Side-chain changes in a nanobody against a Necator americanus DUF4440 protein

The target is a DUF4440 domain-containing protein from Necator americanus.

Target sequence: MGSSPEAKSILAPLILEMKESLEEGNIDKIAAFYDPDAVFIEIGKSGVWGKEIKPKLMEWDQRLGKTTYKPTEEKYEMAGDYIIITMNVDVKSEKMGDIKMKITQIWRKSNNTYLIMHDEFAVL

Starting nanobody, numbered sequentially rather than by an antibody scheme: QVQLQESGGGLVQPGGSLRLSCAASGSSFTILGAGWYRQTPGNQRELVATIFRDGGIIYADSLKGRFTISRENAENTVYLQMNSLKPEDTAIYYCKYLVSLEGYGVTLYWGQGTQVTVSS

Folding the sequences together gives this model.
């Protein structure tokens, strides 16, 4: 269970929407979840930030092909206008097979929604 | 390359204060964010505070009000002011920098850690 019911009630719908966008391969929808100044980084490798995120998402989409995503063990923490989520994600990828990831994201309140400021992941 | 220099740790009595600092140096990098984490034996590193490039700040809820993160951009230095210290604050404190390196992209750097011990 998440550690903050409030944070979960806010973010869980957004996580589901993002999962659906990822499974559609809809890069514009996926990119719209990121703050213009966000960071996107794979642990142990280099990452990108800001306007370079969308090309990186396109690269991952091409590399993976058709996918399904299953988030598990989500833990949510409220920190003022920020929500921190840590989760494991099982990805079934057409081109790469079964992939396990550990993801930490920091979302920031923006107008009437939240956007990702920091997206950090490790491929297990 | 980026080199981190941590300082400011040590032994302090309960109720006391310490100020940690962490300076980043090197060539061809832009700081995207910086922060402090701490670790006790047998546990994972836990977030203490983070400051983003645009000045947004996160504190761990349990530490809010006693610890303050700040930065000096001209010196690429991040600080952690720790007040009203308690024995349970005893830990190794690590700074963390997130930088954009020319030619390499976005990279995480951790400091070597500095011991903070709170005991009478």
């Amino acid at each position: 269970m998440g550690s903050s019911p409030e944070a979960k009630s806010i973010l869980a719908p957004l996580i589901l929407e993002m999962k659906e966008s990822l499974e559609e391969g809809n890069i514009d929808k996926i990119a719209a979840f990121y703050d213009p100044d966000a960071v996107f980084i794979e642990i142990g490798k280099s990452g990108v930030w800001g306007k370079e995120i969308k090309p990186k998402l396109m690269e991952w989409d091409q590399r993976l092909g058709k996918t399904t995503y299953k988030p598990t063990e989500e833990k949510y923490e409220m920190a003022g206008d920020y929500i921190i989520i840590t989760m494991n994600v099982d990805v079934k990828s057409e081109k790469m097979g079964d992939i396990k990831m550990k993801i930490t994201q920091i979302w920031r309140k923006s107008n009437n929604t939240y956007l990702i400021m920091h997206d950090e992941f490790a491929v297990l | 390359q980026v080199q981190l220099q941590e300082s400011g740790g040590g032994l302090v009595q309960p109720g006391g204060s310490l100020r940690l600092s962490c300076a980043a140096s090197g060539s061809s990098f832009t700081i995207l964010g910086a922060g402090w984490y701490r670790q006790t034996p047998g546990n994972q590193r836990e977030l203490v505070a983070t400051i983003f490039r645009d000045g947004g700040i996160i504190y761990a809820d349990s530490l809010k009000g006693r610890f303050t993160i700040s930065r000096e951009n001209a010196e690429n230095t991040v600080y952690l002011q720790m007040n009203s210290l308690k024995p349970e604050d005893t830990a190794i404190y690590y700074c963390k920098y997130l930088v954009s390196l020319e030619g390499y992209g976005v990279t995480l750097y951790w400091g070597q850690g500095t011991q903070v011990t709170v005991s009478s």

All structures and binding effects described here are computed predictions, not measurements.

1. With I57→M, I58→V and T107→D, the binder is predicted to hold the target much more tightly. In CDR2, position 58 keeps its contact with target Y82 and trades target I106 for I84. Position 57 still only grazes Y82, and position 107 has no stable partner before or after. Binder D61 gains a backbone hydrogen bond to target E77, while binder Y104 loses one to target S46. No single change can take the credit, and all three pass into the running best.

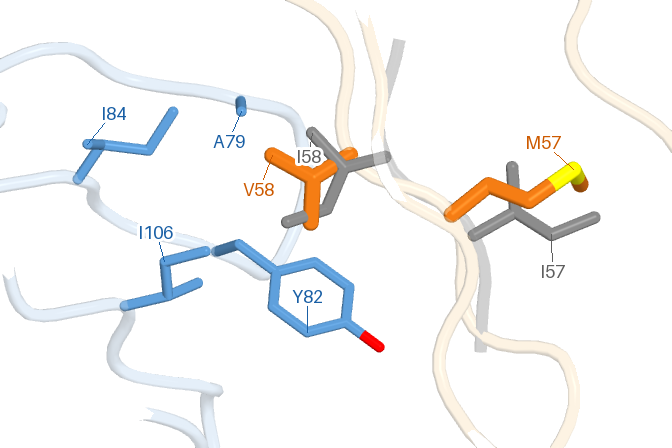
I58→V and I57→M near target A79, Y82, I84 and I106, with old side chains in gray, new ones in orange and target residues in blue. Only one of the repeated predictions is pictured each time, with dashes for its possible hydrogen bonds; the discussion ignores those that don't recur across predictions.

2. The candidate with G56→E, S100→G and Y104→M, built from the running best, is predicted to be by far the weaker binder. In the running best, Y104 pairs its backbone with that of target W49 and rests against target W49, K51 and E52, whereas G56 and S100 hardly reach the target. Losing the aromatic ring may be costly, but the candidate cannot be placed reliably, so its contacts are unknown.

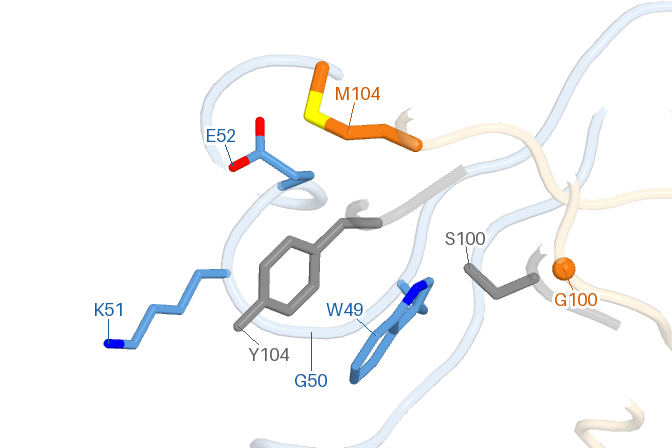
Y104→M and S100→G beside target W49, G50, K51 and E52.

3. For V106→S, the computed affinity is much lower than that of the running best. This CDR3 valine lies against target I41, G47, V48 and W49 and shares a backbone hydrogen bond with G47. Serine keeps only V48 and bonds to target E52 instead, and binder K96 loses its salt bridge to target E120. A small polar side chain seems a poor match for this largely nonpolar strand surface.

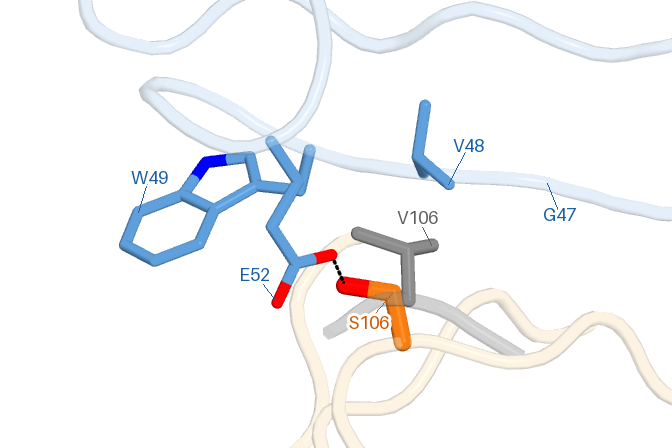
V106→S with target G47, V48, W49 and E52, the old binder overlaid on the new pose.

4. Together, S100→F, Y104→W and G105→N are expected to weaken binding greatly. F100 now leans on target W49, but W104 gives up the tyrosine's backbone bond and packing and merely brushes target G47. Position 105 stays marginal. The new phenylalanine contact apparently cannot make up for the losses at 104, although the three effects are not separated.

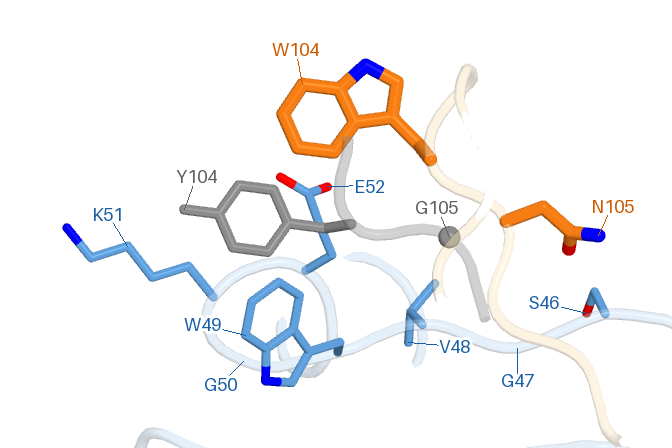
Y104→W and G105→N along target residues S46 to E52.

5. Set against the running best, L32→F with L108→V is about equivalent in predicted binding. In CDR1, phenylalanine keeps the leucine's contact with target W49 and adds target V39, while position 108 meets target I41 with either side chain. Both sites remain hydrophobic, which may explain the tolerance. Neither change is kept.

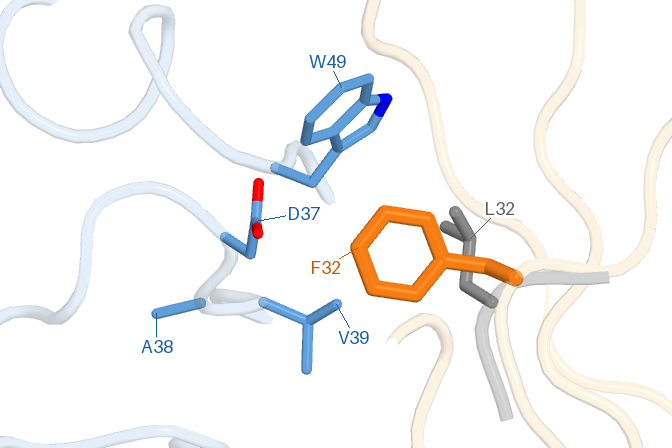
L32→F near target D37, A38, V39 and W49.

6. With L32→I, the modelled binder grips the target more tightly. Both isomers sit against target W49, so the contacts do not explain the gain. Isoleucine branches closer to the backbone and may simply fit the indole ring better. The change joins the running best.

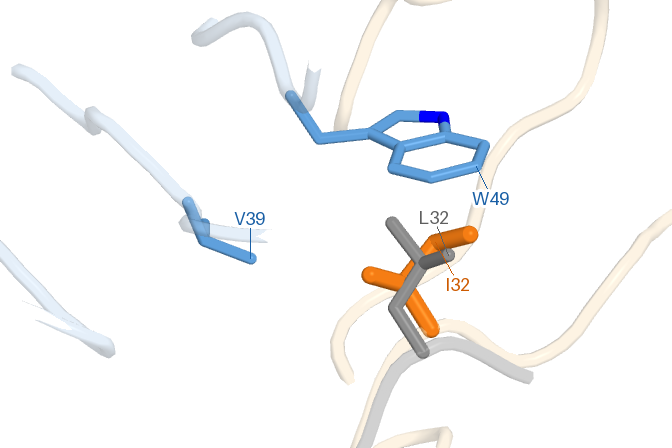
L32→I beside target V39 and W49.

7. Built from the new running best, the I32→H candidate is predicted to be much the weaker binder. Histidine touches target V39 as well as W49, but binder Y104 loses its backbone bond and packing with W49, and binder L98 exchanges target V39 for H118. A polar ring probably suits this hydrophobic spot less well than leucine, isoleucine or phenylalanine does, and may unsettle CDR3.

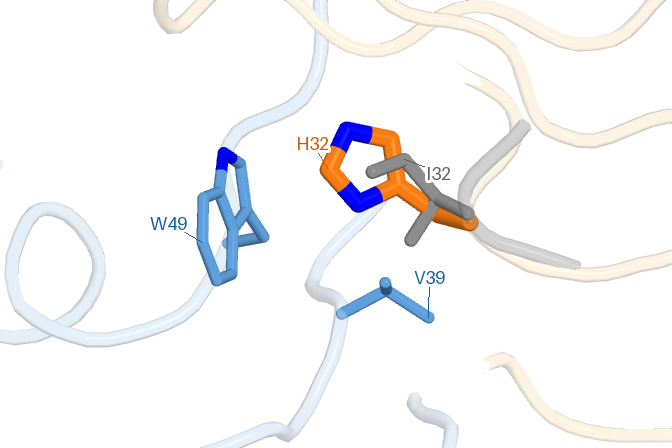
I32→H beside target V39 and W49.

8. For K96→Q with V106→M, the computed affinity is far lower. In CDR3, glutamine loses the lysine's salt bridge to target E120. Methionine retains target V48 and W49 but not I41 or G47. The binder shifts, and its Y104 leaves target W49 and K51 as its Y37 gains a hydrogen bond to E120. Either the lost charge or the longer side chain at 106 could be responsible.

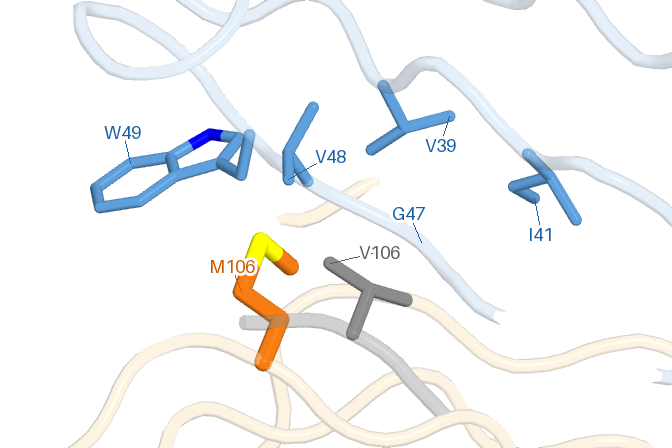
V106→M among target V39, I41, G47, V48 and W49.

9. R53→H, Y59→P and K96→M are together expected to weaken binding sharply. Position 53 stays on target W49 and position 59 remains peripheral, but methionine cannot form the salt bridge to target E120. The binder again shifts, with its Y37 reaching E120 and its Y104 losing the backbone bond to W49. Proline might also distort the strand at the end of CDR2, so the cause is unresolved.

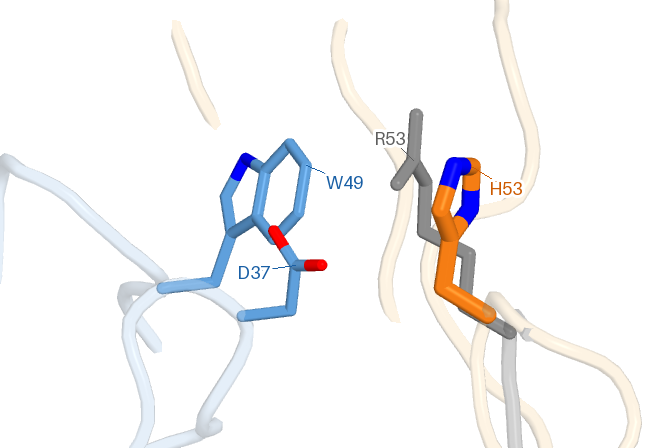
R53→H near target D37 and W49.

10. Compared with the running best, M57→I with V58→L is stronger in predicted binding. Position 57, back to its original isoleucine, still only skims target Y82. Leucine at 58 keeps target Y82 and I84 and adds A79 and I106. Fuller coverage of this hydrophobic patch is the likely benefit, even though binder D61 lets go of target E77. Both changes are carried forward.

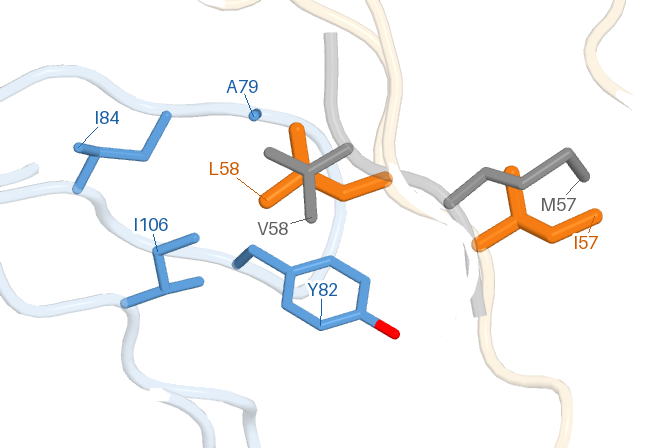
V58→L and M57→I near target A79, Y82, I84 and I106.

11. With G56→N, the binder is predicted to hold the target much less tightly. Both residues make only glancing contact with target Y82 and R108, so local contacts offer no explanation. Farther away, binder Y104 loses its backbone bond and packing with target W49. Glycine may allow a CDR2 turn that other residues strain.

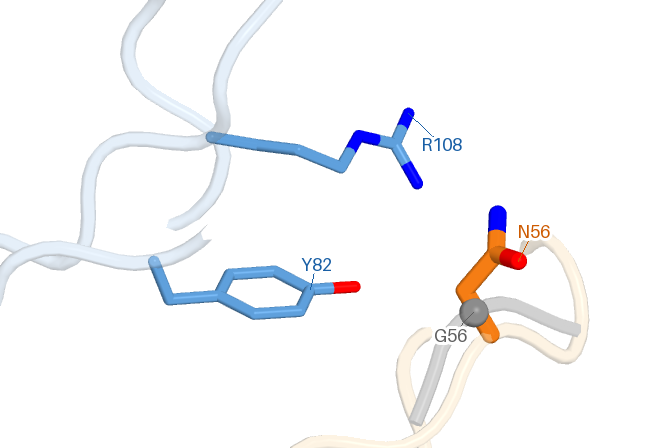
G56→N beside target Y82 and R108.

12. The candidate carrying R53→K, Y59→W and K96→M is modelled as a far weaker binder than the running best. There, R53 both rests on target W49 and forms a salt bridge with target D37, and lysine keeps only the W49 contact. W59, like the tyrosine, scarcely reaches target A79, and M96 loses the pairing with target E120. The missing salt bridges are a plausible cause.

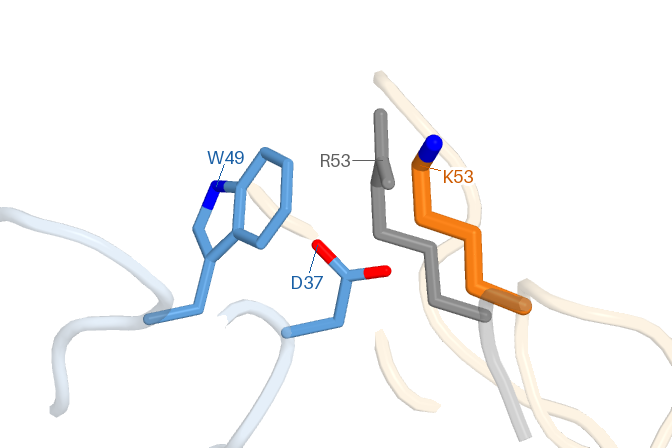
R53→K near target D37 and W49.

13. For D54→Y, the computed affinity is much lower. This CDR2 aspartate forms a salt bridge with target R108, though it lies near the like charges of target D35 and D37. Tyrosine removes attraction and repulsion alike and adds bulk, and no dependable bound arrangement emerges. The salt bridge, or the small size, presumably matters more than relief from repulsion.

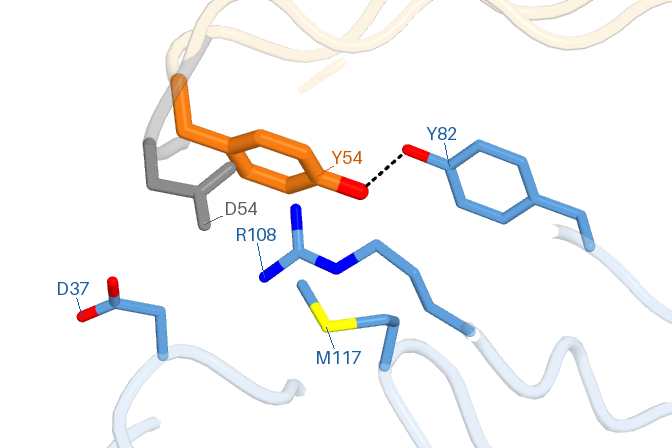
D54→Y with target D37, Y82, R108 and M117.

14. G56→D is expected to weaken binding greatly. Unlike glycine, aspartate makes a hydrogen bond to target Y82 and a salt bridge with target R108. Yet binder Y104 leaves target W49 and K51 for S46. As with asparagine, a side chain here seems to disturb the fit of CDR3, at a cost the new bonds do not repay.

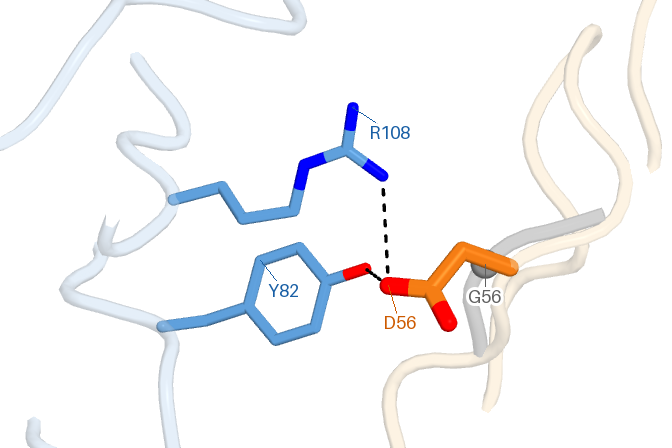
G56→D beside target Y82 and R108.

15. Against the running best, the combination of D54→S, L98→M and Y104→D is far weaker in predicted binding. Serine loses the salt bridge to target R108, and binder R53 loses its own to target D37. M98 keeps target V39 but swaps I41 for H118. D104 abandons target W49, K51 and E52, perhaps because it lacks a ring and shares the charge of E52. Any of these losses could contribute.

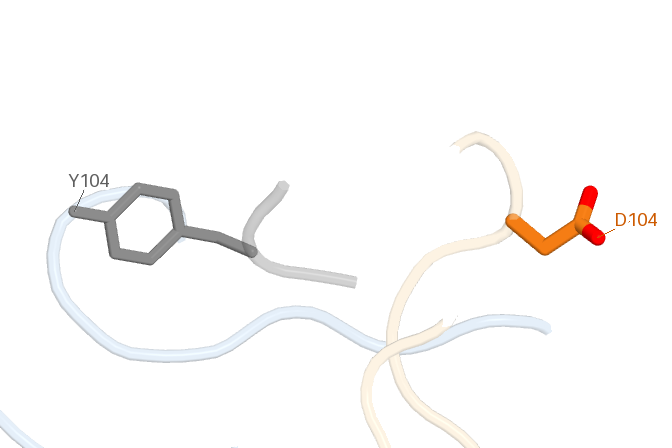
Y104→D with the old binder overlaid on the new pose and no target residue near enough to be drawn.

Candidate 10 is the best design overall and is predicted to bind much more strongly than the starting nanobody, through a confidently modelled interface. Its net changes are L32→I, I58→L and T107→D.

Final sequence: QVQLQESGGGLVQPGGSLRLSCAASGSSFTIIGAGWYRQTPGNQRELVATIFRDGGILYADSLKGRFTISRENAENTVYLQMNSLKPEDTAIYYCKYLVSLEGYGVDLYWGQGTQVTVSS

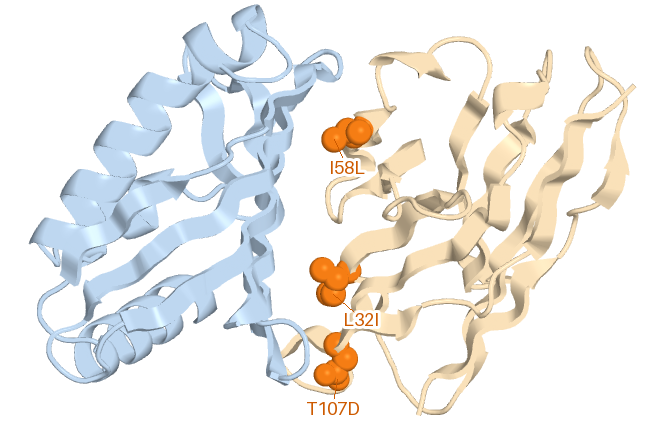
The whole final complex, with the target in pale blue, the binder in pale orange and side chains that differ from the start as orange spheres.

The predictions favor a binder that covers two hydrophobic areas of this target. Around target V39, I41 and W49, they favor isoleucine at binder position 32 and valine at 106, alongside L98 and Y104, with backbone bonds from 104 to target W49 and from 106 to target G47. Around target Y82, I84 and I106, they favor a branched aliphatic residue at 58, probably leucine, beside binder F52.

They also favor keeping the salt bridges from binder R53, D54 and K96 to target D37, R108 and E120, respectively, although positions 53 and 96, like 98 and 104, are only ever changed in combination. They disfavor polar residues at 32 and 106, tyrosine at 54, replacement of the glycine at 56, and new contacts gained at the expense of the backbone pairing between binder Y104 and target W49.